# Reading the interface between a minibinder and a lysozyme inhibitor

A tryptophan, with its broad double ring, stood out in the site examined here. It sat on a strand of the inhibitor of vertebrate lysozyme from Pseudomonadota, near a helical stretch bearing several nonpolar side chains. Variants of a 64-residue minibinder were compared against this target, each built on the best design so far. All structures and outcomes here were predicted by a model, and none was measured in an experiment.

Target sequence: MSFNPMQGASVMKKTLIALFLSFTMLSAYAQSDLTVSSLATHNETKAAFEKMVGKHPLPRWVTEGGTHSQNRQVNIDGKHFLVLNACKPHDCAAQNIAVLYSAEAKKMAGVFSTRDDKASSQTLIWLNMDDDLSIDGKTVLLAALTGSLENHPDQFNFK

Starting binder: MKVTREQLERFLKAMSLSYFPDGDNESLEKKFEDYADRVADKNKTFEEFLKEVLEIINEELKKN

This is the structural model for those sequences.
Amino acid sequence: MSFNPMQGASVMKKTLIALFLSFTMLSAYAQSDLTVSSLATHNETKAAFEKMVGKHPLPRWVTEGGTHSQNRQVNIDGKHFLVLNACKPHDCAAQNIAVLYSAEAKKMAGVFSTRDDKASSQTLIWLNMDDDLSIDGKTVLLAALTGSLENHPDQFNFK
Amino acid sequence: MKVTREQLERFLKAMSLSYFPDGDNESLEKKFEDYADRVADKNKTFEEFLKEVLEIINEELKKN
């Protein structure tokens, strides 16, 4: 993998890099400040989050704060996305949400999952994605829900 | 929706790793290859694909 110091220096010169220190690629590896609930409440992302959710009434824990997992970066169709994952506090197996977010593309899409006690019954609500959207995006979101993305991150860089 | 063979294979790999994280279940891999042969380029909803794939995974999990 080639490192290009000229591209890094150019990115560091821009004021937007300083504004995004809490959202830098280093934040994604060391400790991300973004969570699903912060996407819902922060000025920079709230409008995109509201557009993603649309008319779907999600439970309050999604915006108030769930149990979040470490964020990941993935590539889909040549674009970089941040993948965020959160679950219902004290009941993670019953409800969880995964979100794909790209600030550059102004794109936010996700999936909310409900499972009942039978474990074989799962309802998925696709947020800002439908059956006409790219299957690769749905594949990454399902991998985030099931833990596969966390266990095998190198398997989900689709060009 | 119409799913290409390549997209379907990526989806099946993600599902395999979700339930068999070591990635060495030859029985499931053969079932998924057969599934891909049957359904590649078919016009199905994603929910139909997911349900069918989960049925295959559940059958495989019952063997253990």
């Amino acid at each position: 993998m080639s490192f290009n110091p000229m591209q890094g220096a150019s990115v560091m010169k821009k004021t937007l890099i300083a504004l995004f220190l809490s959202f830098t690629m280093l934040s994604a590896y060391a400790q991300s400040d973004l969570t699903v609930s912060s996407l819902a409440t922060h000025n920079e992302t709230k409008a995109a989050f509201e557009k993603m959710v649309g008319k779907h009434p999600l439970p309050r824990w999604v915006t108030e704060g769930g149990t979040h997992s470490q964020n990941r970066q993935v590539n889909i169709d040549g674009k970089h996305f941040l993948v965020l994952n959160a679950c219902k506090p004290h009941d993670c197996a019953a409800q969880n949400i995964a979100v794909l977010y790209s600030a550059e593309a102004k794109k936010m899409a996700g999936v909310f999952s409900t499972r009942d006690d039978k474990a074989s019954s799962q309802t998925l609500i696709w947020l800002n994605m439908d059956d006409d959207l790219s299957i690769d995006g749905k594949t990454v979101l399902l991998a985030a829900l099931t833990g596969s993305l966390e266990n095998h991150p190198d398997q989900f860089n689709f060009k | 929706m119409k799913v290409t063979r390549e997209q379907l294979e990526r989806f099946l790999k993600a599902m395999s790793l979700s339930y068999f994280p070591d990635g060495d279940n030859e029985s499931l891999e053969k079932k998924f290859e057969d599934y891909a042969d049957r359904v590649a380029d078919k016009n199905k909803t994603f929910e139909e694909f997911l349900k069918e794939v989960l049925e295959i995974i559940n059958e495989e999990l019952k063997k253990n």

At the start, the binder's Met1, Val3 and Gln7 gathered around the target's Ile135. Its first helix ran on past the target's Leu142 and Phe156, while Phe46 and Glu47 in its third helix met the tryptophan, Trp126. Throughout, residues numbered above 100 belong to the target and the rest to the binder.

## Trial 1: Arg10 to Tyr

Changing Arg10 to Tyr in the first helix weakened the modelled interaction. Arginine had formed a salt bridge with the target's Asp136 and leaned on Phe158. The variant could not be placed reliably, but losing the charge pair was a plausible cause.

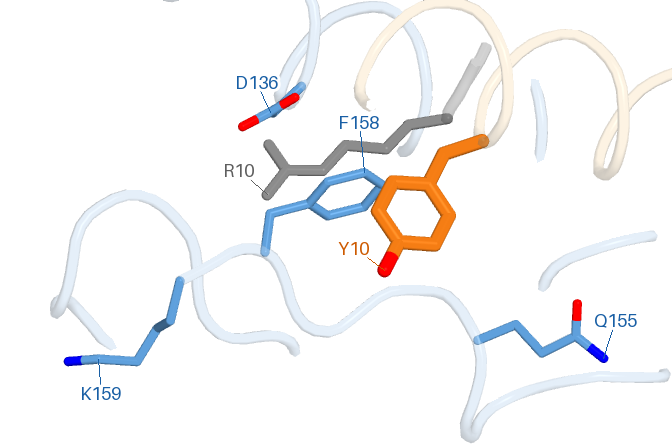
Arg10 to Tyr, with the old side chain in gray, the new one in orange, and the target's Asp136, Gln155, Phe158 and Lys159 in blue. Each close-up shows one of several predicted models, with close polar atoms joined by dashes; the text counts only contacts that most of the models share.

## Trial 2: Ala14 to Arg

With Ala14 changed to Arg, one turn further along, the design was predicted to bind more weakly. Alanine's methyl group had rested against the target's Phe156. No dependable pose emerged for the variant, perhaps because a long, charged side chain could not fit there.

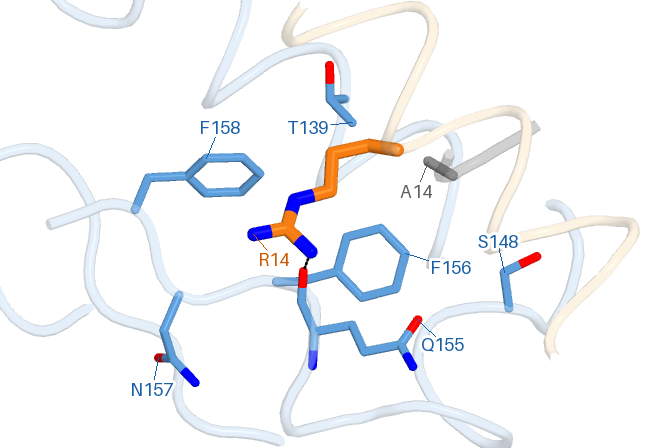
Ala14 to Arg, near the target's Thr139, Phe156 and Phe158.

## Trial 3: Glu47 to Trp

Glu47 to Trp, in the third helix, left predicted binding about the same. A hydrogen bond to the target's Trp126 gave way to packing between the tryptophans. Elsewhere, Phe11 reached Ile135, Met15 reached Leu142 and Leu50 reached Trp126. The added packing brought no net benefit, and Glu47 stayed.

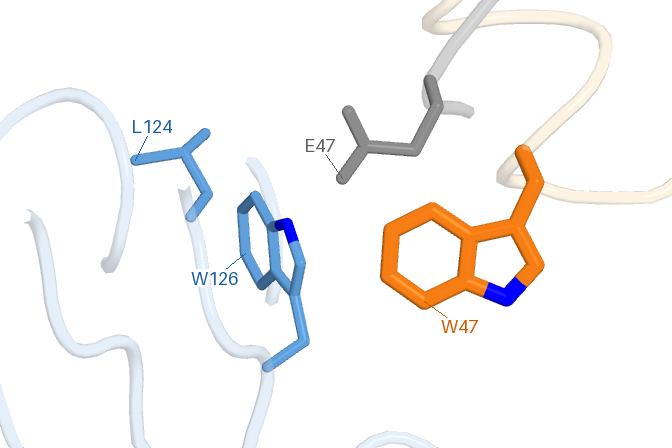
Glu47 to Trp, beside the target's Leu124 and Trp126.

## Trial 4: Val39 to Ile and Glu47 to Asp

Pairing Val39 to Ile with Glu47 to Asp made little difference to predicted binding. Val39, in the second helix, had no lasting contact with the target, and aspartate kept glutamate's charge on a shorter arm. The variant's placement was uncertain, so the fate of the hydrogen bond to Trp126 was unknown. Neither change was kept.

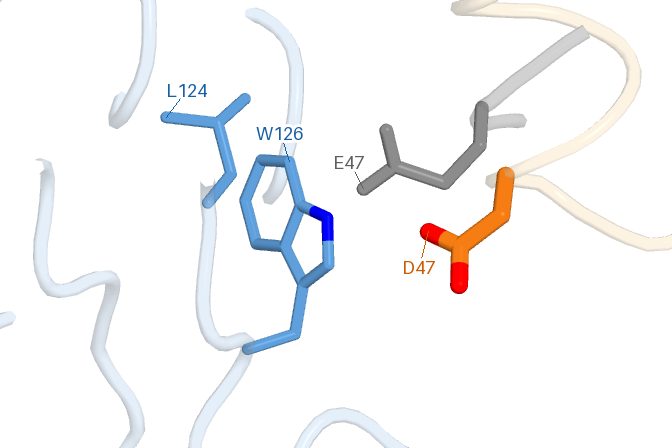
Glu47 to Asp, with the target's Leu124 and Trp126.

## Trial 5: Phe11 to Asn and Phe46 to Leu

The modelled interaction got weaker when Phe11 to Asn was combined with Phe46 to Leu. Phe11 had touched the target's Leu142, while Phe46 had nestled among Trp126, Ile135, Lys138 and Leu142. Removing both rings probably stripped away useful nonpolar surface, although there was no reliable pose to inspect and their effects could not be separated.

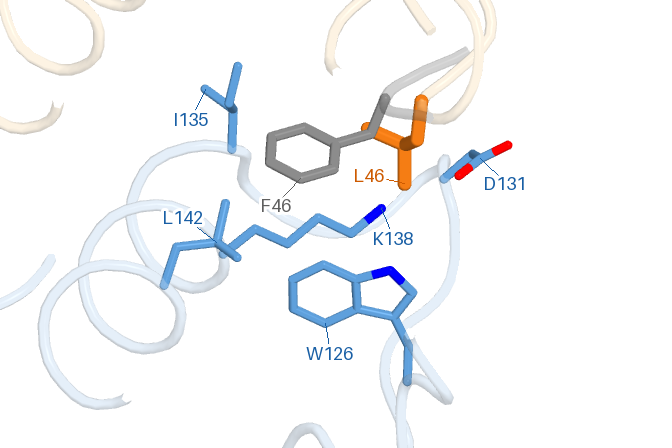
Phe46 to Leu, overlaid on the earlier pose among the target's Trp126, Ile135, Lys138 and Leu142.

## Trial 6: Gln7 to Glu and Leu17 to Thr

Gln7 to Glu and Leu17 to Thr, both in the first helix, gave a design predicted to bind more weakly. Gln7 had lain against the target's Ile135, and Leu17 against His152 and Gln155. Glutamate may have been repelled by nearby Asp136, or threonine may have covered the loop poorly. The uncertain pose left both possibilities open.

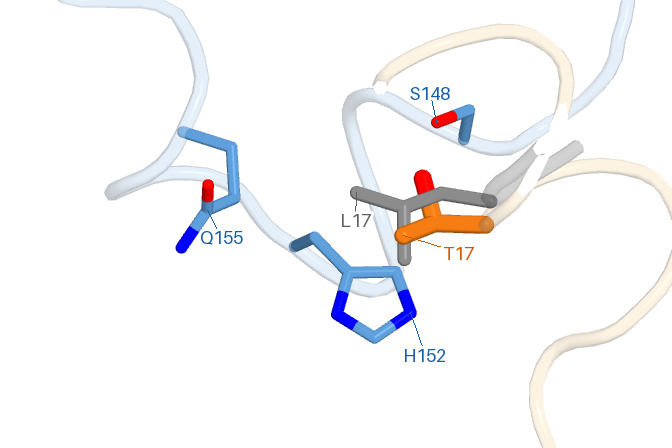
Leu17 to Thr, overlaid on the earlier pose near the target's Ser148, His152 and Gln155.

## Trial 7: Met1 to Tyr

Changing Met1 to Tyr, in the binder's opening strand, had no clear effect on predicted binding. Methionine had touched the target's Ile135, whereas tyrosine settled against neighboring Ser134. The exchange appeared to be an even one and was not carried forward.

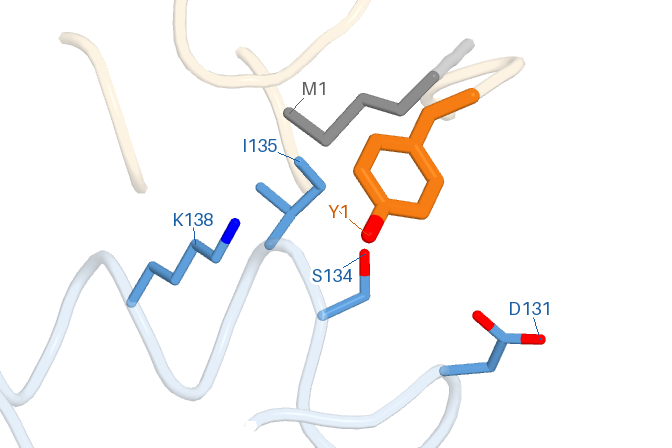
Met1 to Tyr, alongside the target's Asp131, Ser134, Ile135 and Lys138.

## Trial 8: Met1 to Arg

The modelled interaction held steady with Met1 changed to Arg. Arginine gave up the contact with Ile135 and found no stable replacement, suggesting that this terminal contact contributed little. Methionine remained.

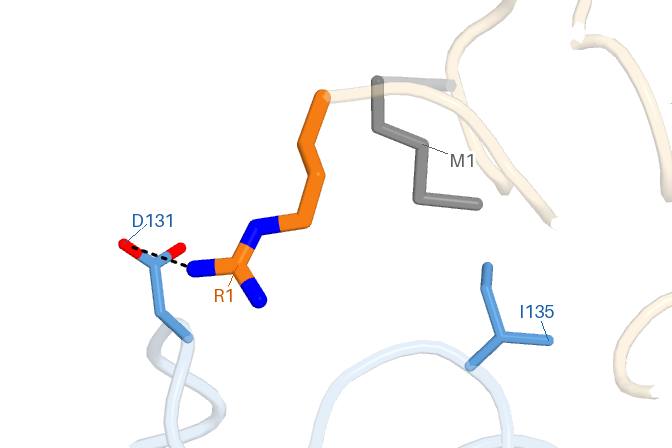
Met1 to Arg, with the target's Asp131 and Ile135.

## Trial 9: Leu17 to His and Thr45 to Asn

Together, Leu17 to His and Thr45 to Asn weakened predicted binding. Leu17 had packed against the target's His152 and Gln155, while Thr45 sat in a loop without a persistent target contact. That made the more polar residue at position 17 the likelier cause, but the variant had no trustworthy pose, and an effect on the binder's loop was also possible.

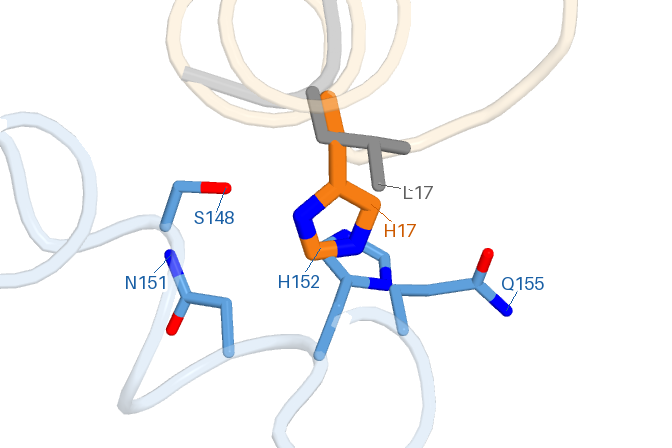
Leu17 to His, overlaid on the earlier pose beside the target's Ser148, Asn151, His152 and Gln155.

## Trial 10: Leu17 to Ala and Glu47 to Thr

A design carrying Leu17 to Ala and Glu47 to Thr was predicted to bind more weakly. Both changes shortened side chains that had reached the target, at the His152 loop and Trp126 respectively, and the new arrangement was unclear. Three setbacks involving Leu17 suggested that its nonpolar bulk mattered, though each had included a second change.

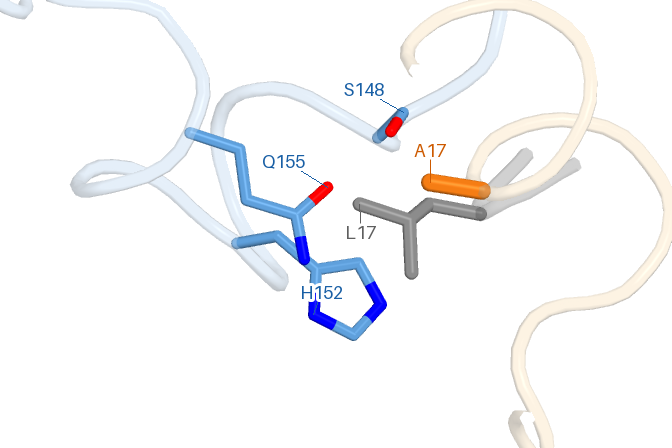
Leu17 to Ala, near the target's Ser148, His152 and Gln155.

## Trial 11: Met1 to His

Met1 to His left the modelled interaction essentially unchanged. Like arginine, histidine lost Ile135 and made no steady contact of its own. A backbone hydrogen bond appeared between Leu17 and the target's Ser148 without any overall gain, so the change was set aside.

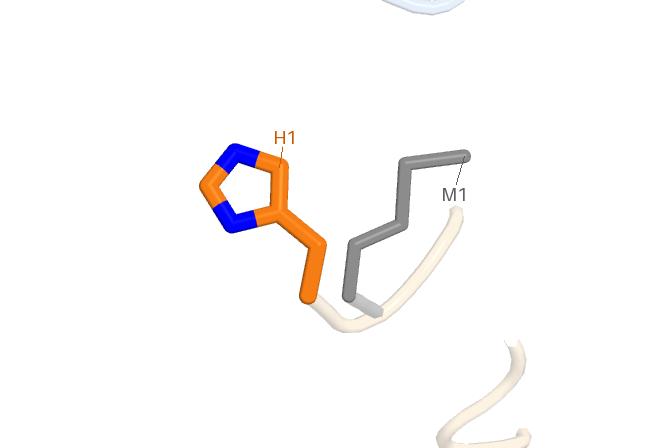
Met1 to His, with the old binder overlaid on the new pose and no target residue close enough to draw.

## Trial 12: Lys13 to Val

After Lys13 was changed to Val in the first helix, predicted binding was much as before. Both side chains only grazed the target's Gln155, which may explain the indifference. The starting sequence remained the best design so far.

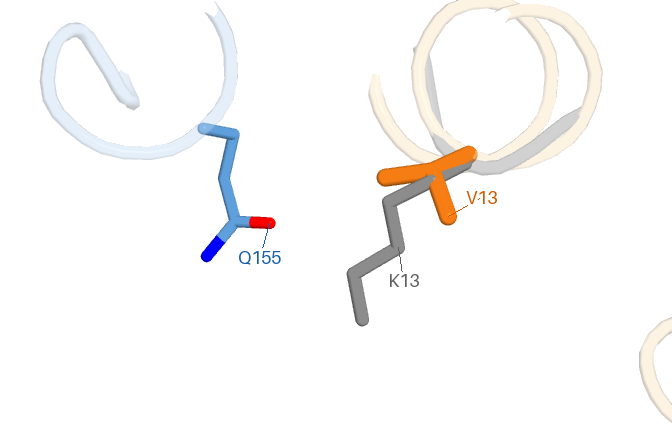
Lys13 to Val, next to the target's Gln155.

## Trial 13: Leu50 to Lys

With Leu50 changed to Lys in the third helix, the design was predicted to bind far more tightly. Leucine had only brushed the target's Leu124 and Leu142, whereas lysine lay against Trp126. Lysine can suit an aromatic partner, since its carbon chain packs on the ring and its positive tip is attracted to the ring's electrons.

The binder also shifted. Gln7 gained packing and a hydrogen bond with Asp136, and Phe11 met Ile135. Meanwhile Ala14 left Phe156, Leu17 left His152, and Ser18 lost its hydrogen bond to Thr146. The benefit may therefore have come partly from the new pose. This became the best design so far.

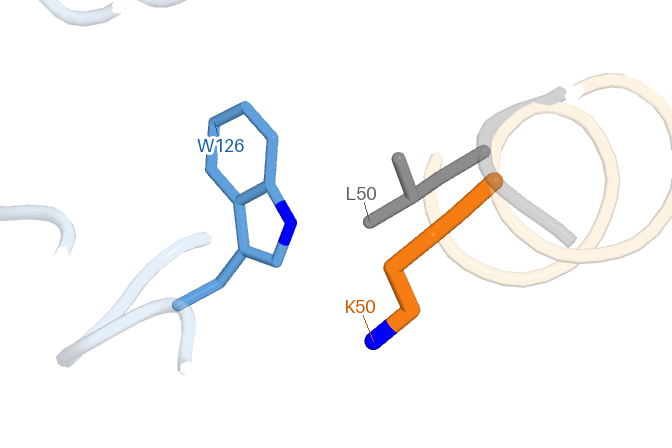
Leu50 to Lys beside the target's Trp126, with the old binder overlaid on the new pose.

## Trial 14: Val3 to Phe

Val3 to Phe, in the opening strand, roughly matched the Lys50 design in predicted binding. Either residue packed against the target's Ile135. The pose moved, bringing Ala14 onto Phe156 and Leu17 onto His152 and Phe156, but separating Gln7 from Asp136 and Phe11 from Ile135. Gains and losses may have cancelled, and valine stayed.

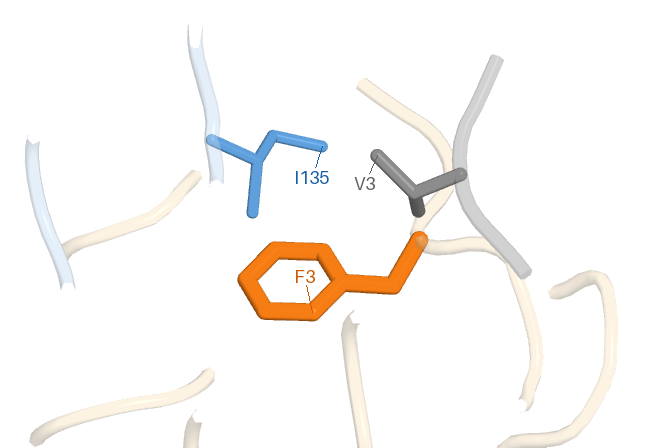
Val3 to Phe, with the target's Ile135.

## Trial 15: Gln7 to Ala

Changing Gln7 to Ala made the modelled interaction much stronger. Glutamine had packed against the target's Ile135 and Asp136 and hydrogen-bonded to the latter, while alanine merely skimmed those residues and Thr139. These local losses did not explain the result. Possibly the smaller side chain let the binder settle better, since Met1 now reached Ser134 and Ala14 regained Phe156. Ala7 joined Lys50 in the best design so far.

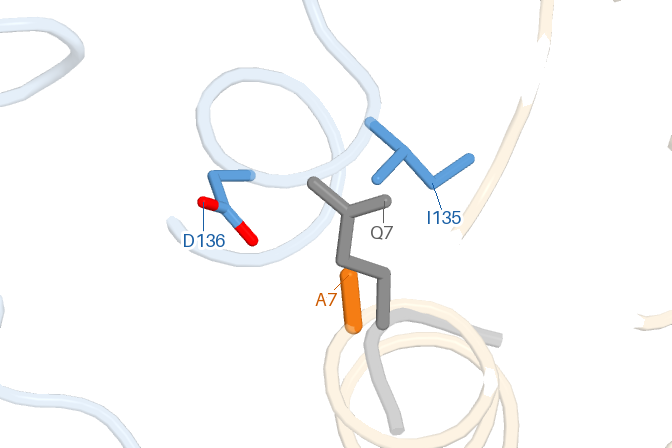
Gln7 to Ala, beside the target's Ile135 and Asp136.

## Trial 16: Ala7 to Asn and Ser18 to Asn

Ala7 to Asn and Ser18 to Asn, both in the first helix, produced a design predicted to bind more tightly. Asn7 restored packing on the target's Ile135 with a shorter side chain than glutamine. Asn18 retained serine's hydrogen bond to Gln122 and its backbone hydrogen bond to Arg115, while adding further hydrogen bonding to Arg115 and packing on Thr146. Tyr19 lost its contact with Leu124.

An amide can both donate and accept hydrogen bonds, which plausibly suited the polar patch around position 18, but neither change was tested alone. Both were carried forward.

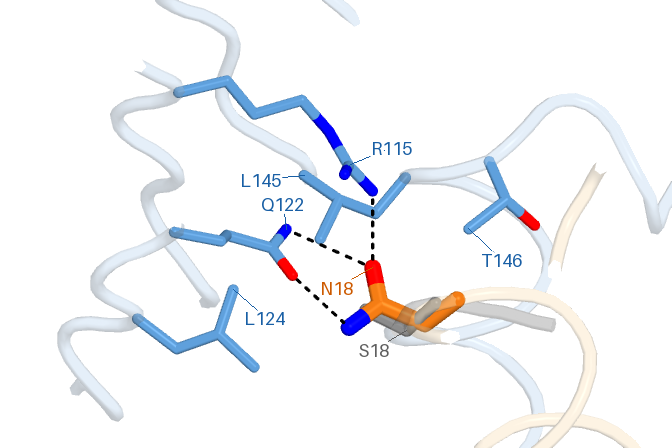
Ser18 to Asn, among the target's Arg115, Gln122, Leu124, Leu145 and Thr146.

## Trial 17: Phe11 to Lys

When Phe11 was changed to Lys, the modelled interaction became far weaker. The ring had sat among the target's Ile135, Lys138 and Leu142, with a backbone hydrogen bond linking the residue to Thr139. The variant could not be positioned with confidence. Placing a positive charge in that largely nonpolar patch, close to Lys138, was probably costly. Phe11 stayed.

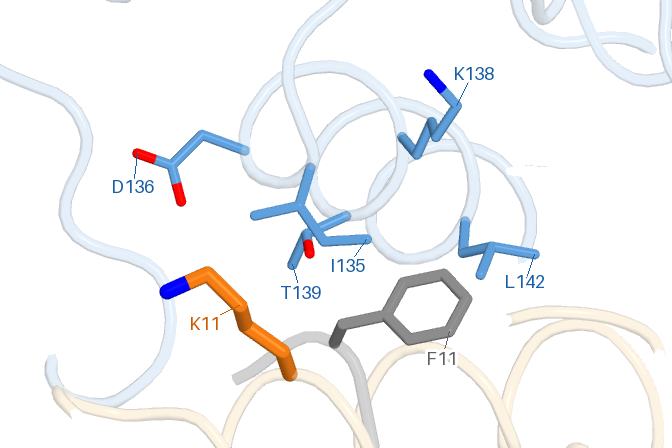
Phe11 to Lys, overlaid on the earlier pose against the target's Ile135, Lys138, Thr139 and Leu142.

## What this target wants from a binder

The best design overall came from trial 16 and differed from the start by Gln7 to Asn, Ser18 to Asn and Leu50 to Lys. It was predicted to bind far more tightly than the starting design, with a confidently modelled interface.

Final binder: MKVTRENLERFLKAMSLNYFPDGDNESLEKKFEDYADRVADKNKTFEEFKKEVLEIINEELKKN

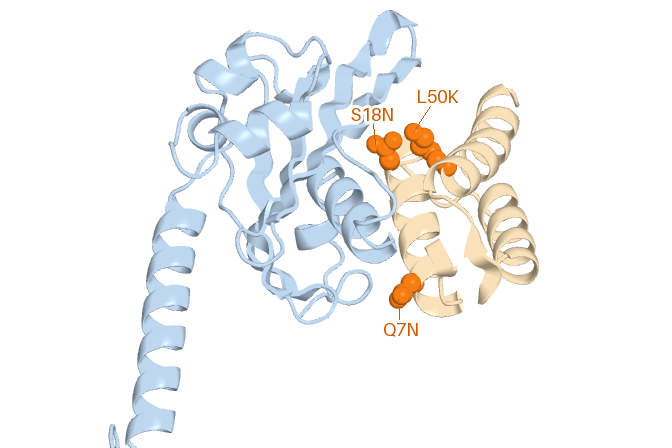
The whole final complex, with the target in pale blue, the binder in pale orange and the side chains that differ from the start as orange spheres.

The predictions favored a nonpolar center, with the binder's Phe11, Met15 and Phe46 covering the target's Trp126, Ile135, Lys138 and Leu142. Around it, they favored lysine at position 50 against Trp126, arginine at 10 opposite Asp136, and a small residue at 14 beside Phe156. Position 7 did better with a side chain shorter than glutamine. Leucine at 17 and a hydrogen-bonding asparagine at 18 also appeared suitable, though that evidence came only from paired changes.

The predictions argued against long, positively charged side chains at 11 or 14, against giving up the salt bridge at 10, and against removing both central phenylalanines. The substitutions tried at 1, 3, 13 and 47 offered no predicted gain, even when they added contacts.